# Nanobody variants against an Arthrobacter biotin-requiring enzyme

The target is a biotin-requiring enzyme from Arthrobacter, or possibly one domain of it. The site covers several strands and adjoining loops, with exposed nonpolar side chains beside an acidic patch.

Target sequence: MEILFPMMSGDPAEPGVLLEWRAPDGSAVAAYQVIAEVTVNKFDAEINTPVAGTLAWVVAEGDEVAQGAVIATIE

Starting nanobody (VHH): EVQLLESGGGEVQPGGSLRLSCAASGFLVSEFIMSWYRQAPGKQREWVSVINSRGSTNYAESVKGRFTISRDNAKNTLYLQMSSLRAEDTAVYYCTSDGGGFGGGGGDDTYWGQGTLVTVKP

Structure prediction before any mutation:
Amino acid sequence: MEILFPMMSGDPAEPGVLLEWRAPDGSAVAAYQVIAEVTVNKFDAEINTPVAGTLAWVVAEGDEVAQGAVIATIE
Amino acid sequence: EVQLLESGGGEVQPGGSLRLSCAASGFLVSEFIMSWYRQAPGKQREWVSVINSRGSTNYAESVKGRFTISRDNAKNTLYLQMSSLRAEDTAVYYCTSDGGGFGGGGGDDTYWGQGTLVTVKP
């Protein structure tokens, strides 16, 4: 399952930033667990995984990420 | 089973107000990023508003100052209060959970509901 950077602004071309991973790369995560914090232009949000599984990071902390891009997978 | 049910649409005169509801089941609206989208006939689905788990909100420029997103955690329901409605606000309105694998905001249409139609009379 792919986890995407959410749409958080009226300009979909506006880049976001992955601020912080809240679970380690390769770790087991529970359904609804917070796995990351992200931002677009001062609007911050926590990302919850919808399912349990093994978390794999696709981007690093501090990376500029397009809204709608893949940030993680849960297997 | 995750379900989202939009309601509260209808016909309204220009300058009027409506409140849309989105009843959720299978998850807590308070714990996820929740969004409203709209789709006018013949157009692509357009992002309207978002509320995050902390209660902070953001809006498309075309609706800022006229629309307010909110939620009632006890009822597990998302709302969109619309005021100063214009003809260009005519669309089917959808709610979804963005940023996860069970919401439509990342490009997967599987989790969209049927929506609720808002018609602003000419």
């Amino acid at each position: 399952m792919e986890i995407l950077f959410p749409m958080m602004s009226g300009d979909p071309a506006e880049p976001g930033v992955l601020l912080e991973w809240r679970a380690p790369d390769g770790s087991a995560v529970a359904a609804y667990q917070v796995i990351a914090e992200v931002t677009v232009n001062k609007f911050d949000a926590e990302i919850n995984t919808p399912v349990a599984g093994t978390l794999a990071w696709v981007v690093a902390e501090g990376d500029e990420v397009a809204q709608g891009a893949v940030i993680a997978t849960i297997e | 089973e995750v379900q989202l049910l939009e309601s509260g649409g209808g016909e309204v005169q220009p300058g009027g107000s409506l409140r849309l509801s989105c009843a959720a089941s299978g998850f807590l609206v308070s714990e996820f990023i929740m969004s409203w989208y709209r789709q006018a006939p013949g157009k692509q689905r357009e992002w309207v508003s978002v509320i995050n788990s902390r209660g902070s909100t953001n809006y498309a420029e075309s609706v800022k100052g006229r629309f307010t997103i909110s939620r009632d955690n006890a009822k597990n329901t998302l709302y969109l209060q619309m005021s100063s409605l214009r003809a260009e606000d005519t669309a089917v309105y959808y709610c979804t959970s963005d940023g996860g694998g069970f919401g439509g905001g990342g490009g997967d249409d599987t989790y969209w509901g049927q929506g609720t139609l808002v018609t602003v009379k000419p």

Numbering is sequential along each chain and follows no antibody scheme. All structures and outcomes are computed, and none is confirmed by experiment.

## CDR2 and the target's F43

The first design makes V50->Y and T57->L in CDR2 and ranks worse than the start, which remains the running best. Valine rests against target F43, whereas tyrosine lies on target M8, and binder N52 and S56 also lose their packing on F43. Position 57 only grazes the target either way, so the bulky ring is the likelier cause.

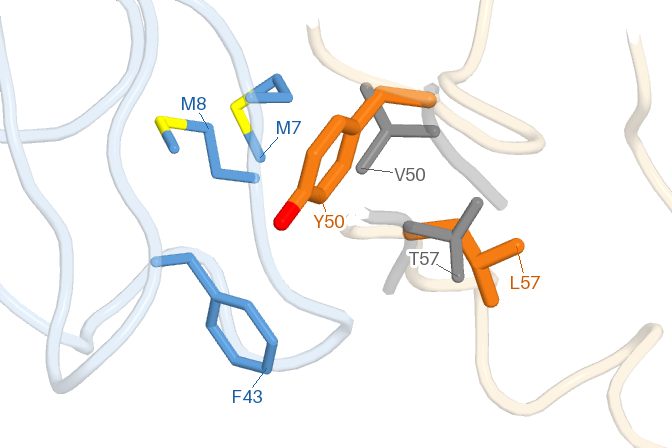
V50->Y and T57->L with target M7, M8 and F43; old side chains are gray, new ones orange and target residues blue. Dashes in these pictures mark polar contacts in a single prediction; the text counts only contacts that most of the models share.

## CDR1 and CDR3 around the target's M7 and N48

With E31->I in CDR1 and D98->Y in CDR3, the nanobody is predicted to bind better. Position 31 trades a backbone hydrogen bond to target N48 for packing against it. Aspartate 98 sits on target P6, while tyrosine reaches I47 and hydrogen bonds to the N48 backbone. Replacing two acids near an acidic surface may help, but neither substitution is tested alone. Both carry forward.

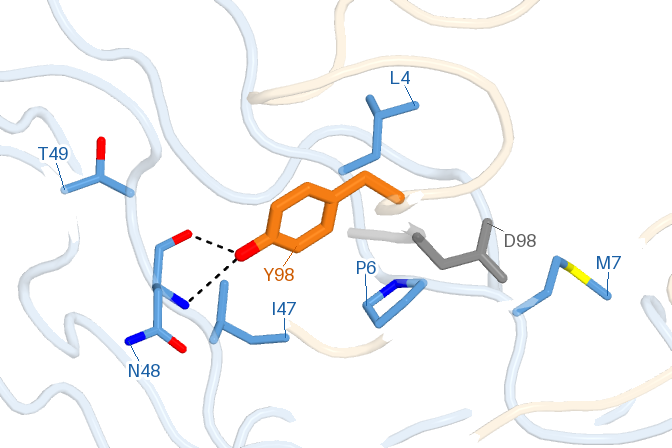
D98->Y with target P6, I47 and N48.

Adding S35->F in CDR1 and G99->L in CDR3 ranks better again, and both join the running best. Serine hardly reaches target M7, but phenylalanine packs against it, a favorable pairing of ring and methionine. Leucine adds only glancing contact with target M1 and P50. Binder Y98 also shifts, resting on target L4 and P6 and moving its hydrogen bond to the L4 backbone.

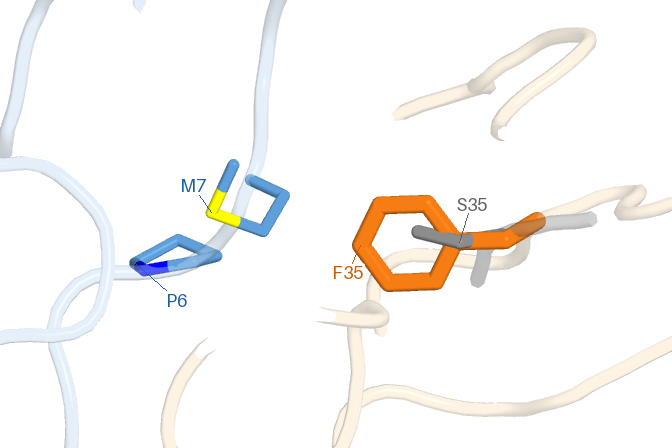
S35->F with target P6 and M7.

## CDR2 and CDR3 along the strands

S53->N in CDR2 with Y98->H in CDR3 ranks worse. Histidine keeps the packing on target P6 and I47 but loses both the packing and the hydrogen bond at L4. A backbone hydrogen bond from binder G100 to L4 goes too. Position 53 stays marginal, although its neighbor N52 comes off target A45, so either substitution could be responsible.

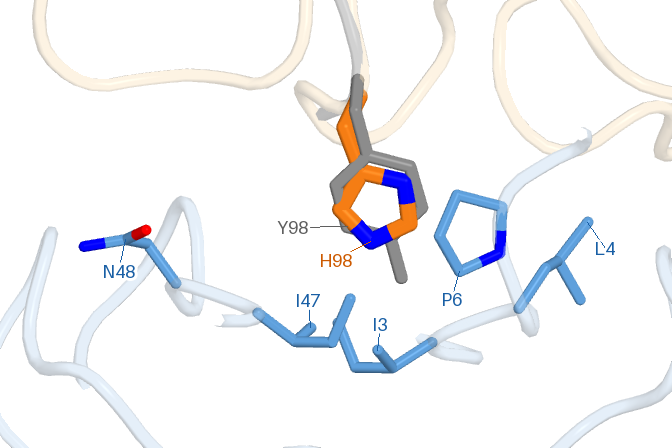
Y98->H with target L4, P6 and I47.

The design with N52->Y in CDR2 and L99->K in CDR3 is predicted to bind worse. Asparagine hydrogen bonds to the backbone of target D44; tyrosine bonds to the M8 backbone instead, and binder V50 and S56 lose their hold on target F43. Lysine sits more firmly on target P50 than leucine does. The small asparagine may let CDR2 settle around F43 in a way the ring does not.

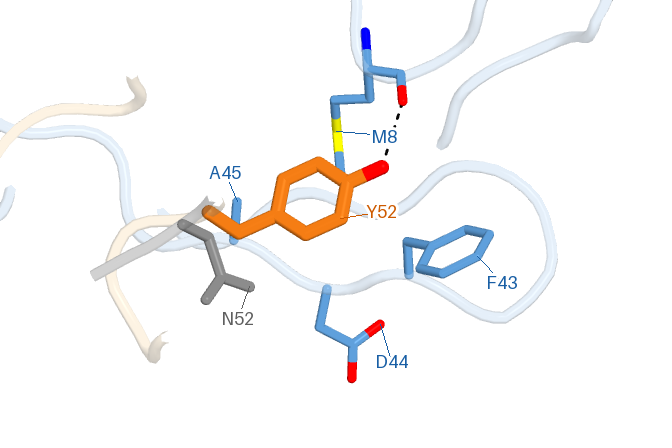
N52->Y with target M8, F43, D44 and A45.

V50->M in CDR2 and G104->F in CDR3 leave the ranking about the same, and neither is kept. Methionine packs against target M8 and F43, as valine does in the running best. Phenylalanine gains a contact with target M7 that glycine lacks, while binder N52 slips off F43. The gain and loss may cancel.

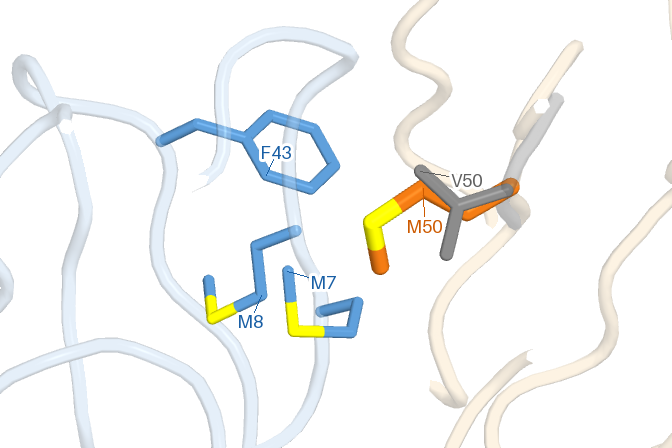
V50->M with target M7, M8 and F43.

Two CDR3 tyrosines, L99->Y and G103->Y, rank level with the running best and are not retained. Y99 turns a light touch on target P50 into packing, but Y103 finds no stable partner where glycine brushes target M7. Binder G100 loses its bond to target L4. Extra aromatic surface in this loop brings no evident benefit.

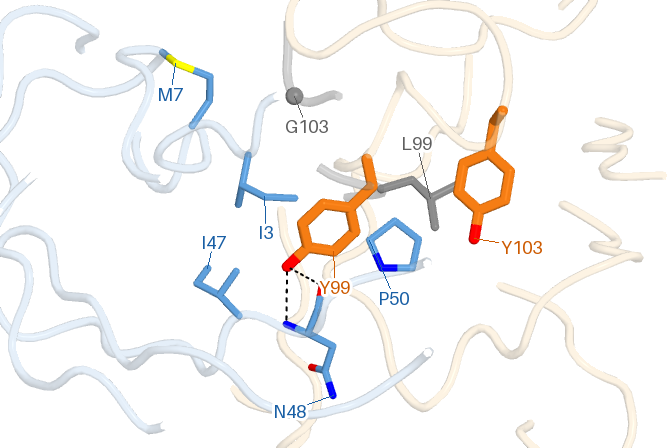
L99->Y and G103->Y with target M7, I47, N48 and P50.

## The acidic patch and its nonpolar neighbors

Predicted binding is about unchanged by F27->I in CDR1 and R54->S in CDR2, so the running best stands. Neither residue at 27 engages the target steadily. Arginine forms salt bridges with target E37 and E46, both of which serine gives up. Repulsion from nearby target R22 may offset their value, and exposed salt bridges often contribute little.

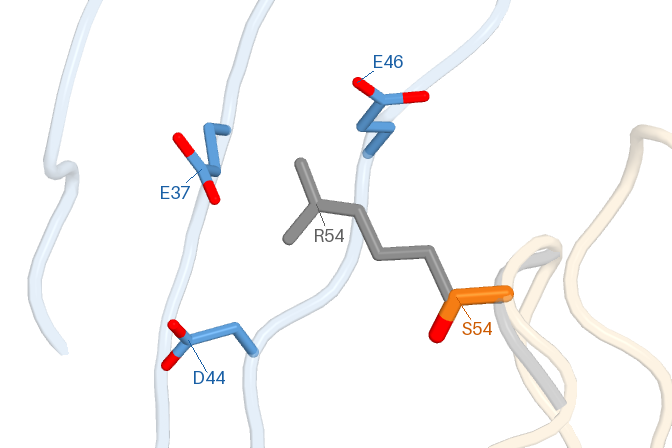
R54->S with target E37, D44 and E46.

F32->A in CDR1 with L99->G in CDR3 also ranks about the same and is set aside. Alanine loses the ring's packing on target Y32, N48 and P50, and binder I31 comes away from N48. Glycine, like leucine, only skims P50. The contacts do not explain why so much lost packing is tolerated.

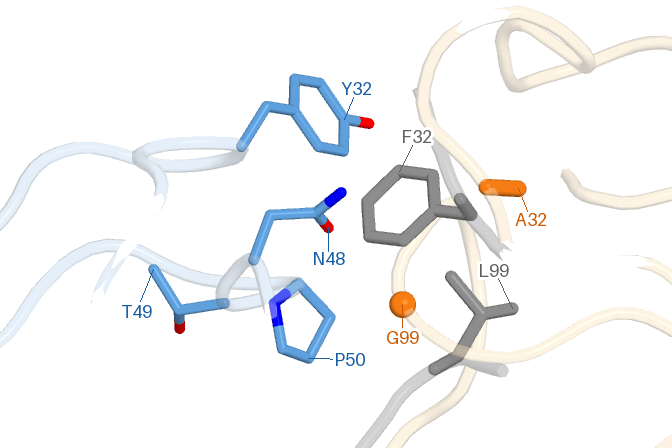
F32->A and L99->G with target Y32, N48, T49 and P50.

Combining F35->S in CDR1 with Y98->F in CDR3 ranks far worse. Serine gives up the packing on target M7, and framework W47 loses its hydrogen bond to the M7 backbone. F98 lies against target L4, F5 and P6 but has no hydroxyl to bond with L4. New CDR3 contacts with target M1, E2 and P50 evidently fail to compensate.

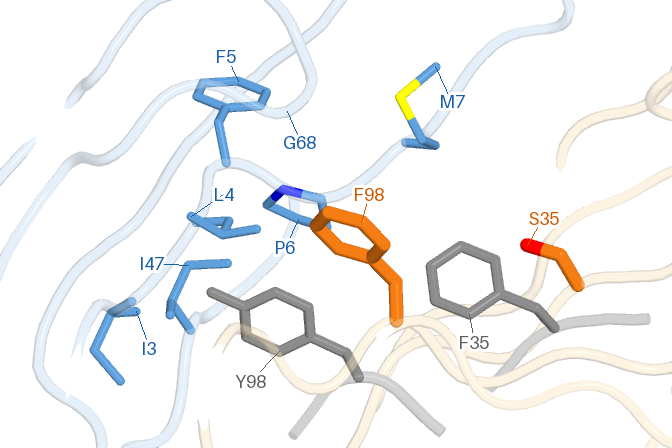
Y98->F and F35->S with target L4, F5, P6 and M7.

With I33->W in CDR1 and G100->L in CDR3, the design is predicted to bind far worse. Tryptophan keeps isoleucine's contacts with target P6 and A45 and adds M8, I47 and a hydrogen bond to the E46 backbone. However, leucine loses glycine's backbone bond to target L4, and binder F32 and N52 lose packing on target N48 and F43, respectively. Added bulk at either position may distort the surrounding fit.

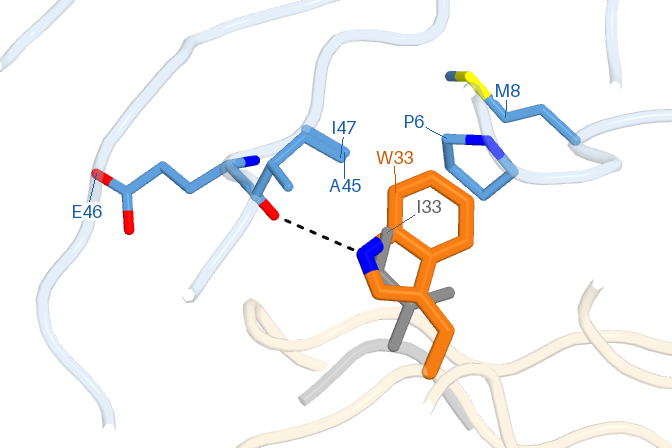
I33->W with target P6, M8, A45, E46 and I47.

The CDR1 pair L28->P and F32->A makes little difference to the ranking and is not adopted. Alanine again removes the packing on target Y32, N48 and P50. Proline just reaches Y32, where leucine has no lasting contact. This second neutral result suggests that the binder's F32 ring is dispensable in this background.

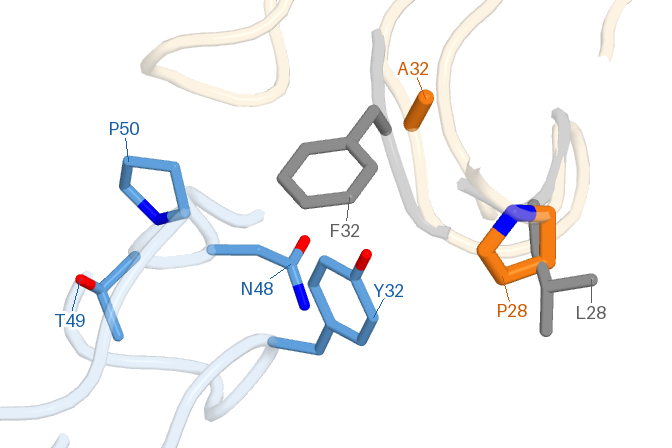
F32->A and L28->P with target Y32, N48, T49 and P50.

In CDR2, S53->H with R54->Y ranks worse. Histidine packs and hydrogen bonds with target E46, which serine scarcely meets, while tyrosine replaces the arginine's salt bridges with faint contacts. Binder I31 and N52 lose packing on target N48 and A45, respectively. Since serine is tolerated at 54, crowding seems a likelier cause than the lost charge.

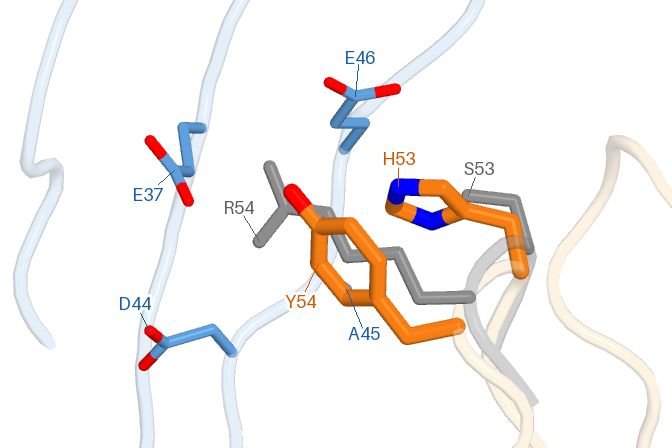
R54->Y and S53->H with target E37, D44, A45 and E46.

F35->S in CDR1 and Y98->D in CDR3 restore two starting residues, and the design is predicted to bind worse. Packing on target M7 disappears again. Aspartate loses the tyrosine's hold on target L4 and only brushes P6 and E46 through N48. This pair alone cannot show which loss matters.

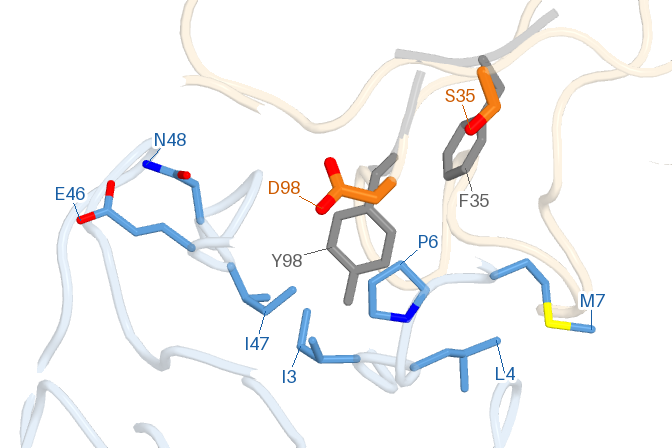
Y98->D and F35->S with target L4, P6, M7 and I47.

Another CDR2 design, S53->Y with R54->N, ranks far worse. Tyrosine gains packing and a hydrogen bond at target E46, while asparagine loses the salt bridges. Binder I31, I33 and N52 lose packing on target N48, A45 and F43, respectively. As with histidine, a ring at 53 may gain its local contact by pushing other residues away.

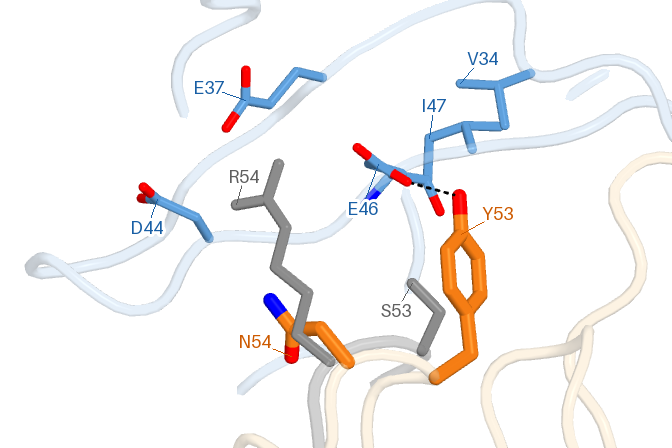
R54->N and S53->Y with target E37, D44 and E46.

## Around the target's Y32, I47 and N48

Pairing L28->P in CDR1 with Y98->D in CDR3 ranks better and becomes the running best. Unlike leucine, proline now packs against target Y32, and its ring suits an aromatic partner. Aspartate keeps only light contact with target P6 and I47, and both hydrogen bonds to target L4 are lost. Y98 is therefore not required here, which points to F35->S in the earlier paired losses. Proline is a plausible source of the gain, though it brings none alongside F32->A.

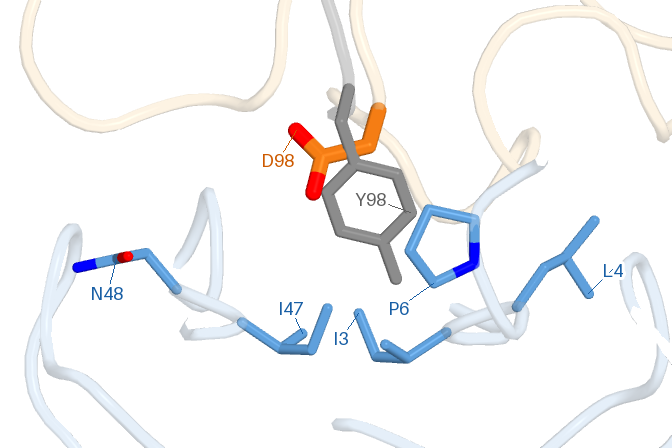
Y98->D with target L4, P6, I47 and N48.

G26->P and I31->L, both in CDR1, are predicted to bind about as well as the running best and are not carried forward. Position 26 stays at the fringe of target Y32. Leucine retains isoleucine's packing on Y32 but drops target N48, suggesting some latitude in the shape of a nonpolar side chain at 31.

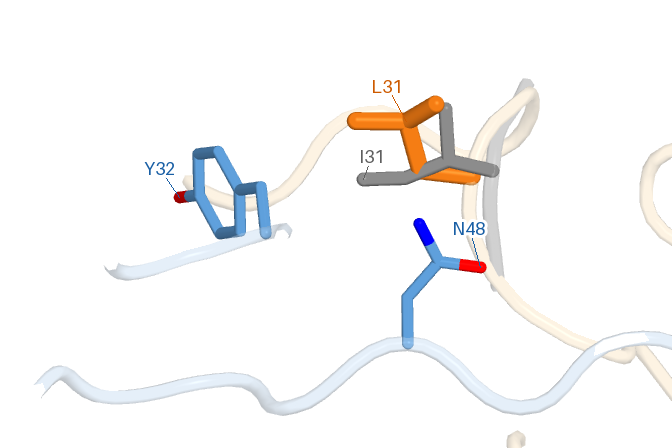
I31->L with target Y32 and N48.

The CDR1 substitutions I31->K and F35->S rank worse. Lysine merely grazes target Y32 and N48, where isoleucine packs. Serine again lets go of target M7, and binder W47 loses its hydrogen bond there. Every design containing F35->S ranks lower, so the lysine's share is uncertain.

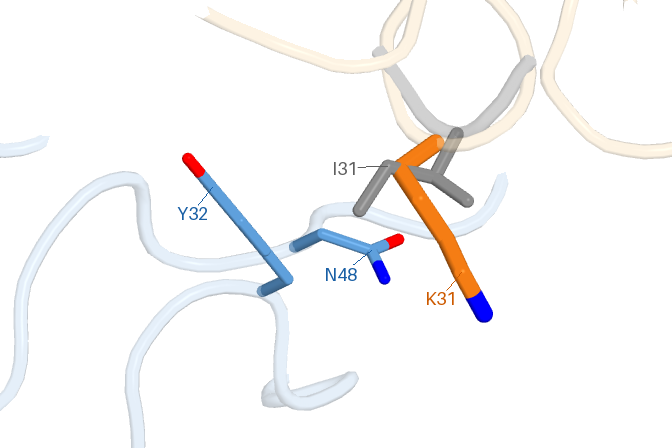
I31->K with target Y32 and N48.

## The whole interface

The best design overall carries L28->P, E31->I, S35->F and G99->L, with aspartate at 98 as in the start. It ranks far better than the start, and its interface is predicted with confidence.

Final sequence: EVQLLESGGGEVQPGGSLRLSCAASGFPVSIFIMFWYRQAPGKQREWVSVINSRGSTNYAESVKGRFTISRDNAKNTLYLQMSSLRAEDTAVYYCTSDLGGFGGGGGDDTYWGQGTLVTVKP

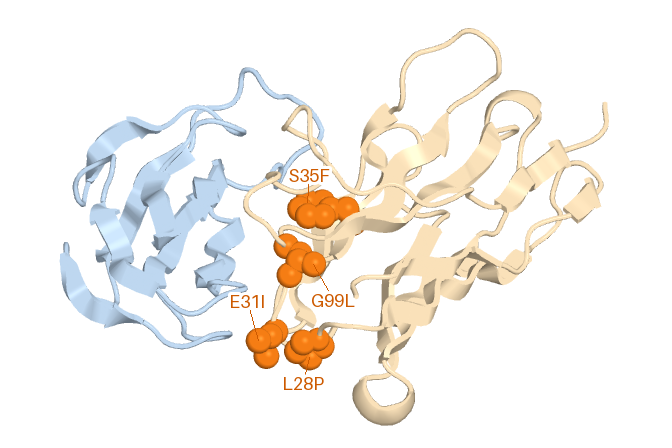
The final complex, with the target pale blue, the binder pale orange and side chains that differ from the start as orange spheres.

The predictions favor nonpolar packing on two parts of the target. At the P6 to G10 loop, an aromatic binder residue at 35 has the most consistent support, alongside I33 and framework W47. Around target Y32 and N48, they favor proline at 28 and an aliphatic residue at 31. Binder F32 and L99 add packing at target P50, though both appear dispensable in an earlier background.

Near target F43, the favored CDR2 has valine or methionine at 50, serine at 53 and 56, and asparagines at 52 and 58 that hydrogen bond to the target backbone. The salt bridges from 54 appear optional, as does a ring at 98. The predictions argue against serine at 35 and against designs with bulky rings at 33, 50, 52 or 53 or leucine at 100, although each is tested only with a second substitution. On this surface, a large side chain often gains contacts while its neighbors lose theirs.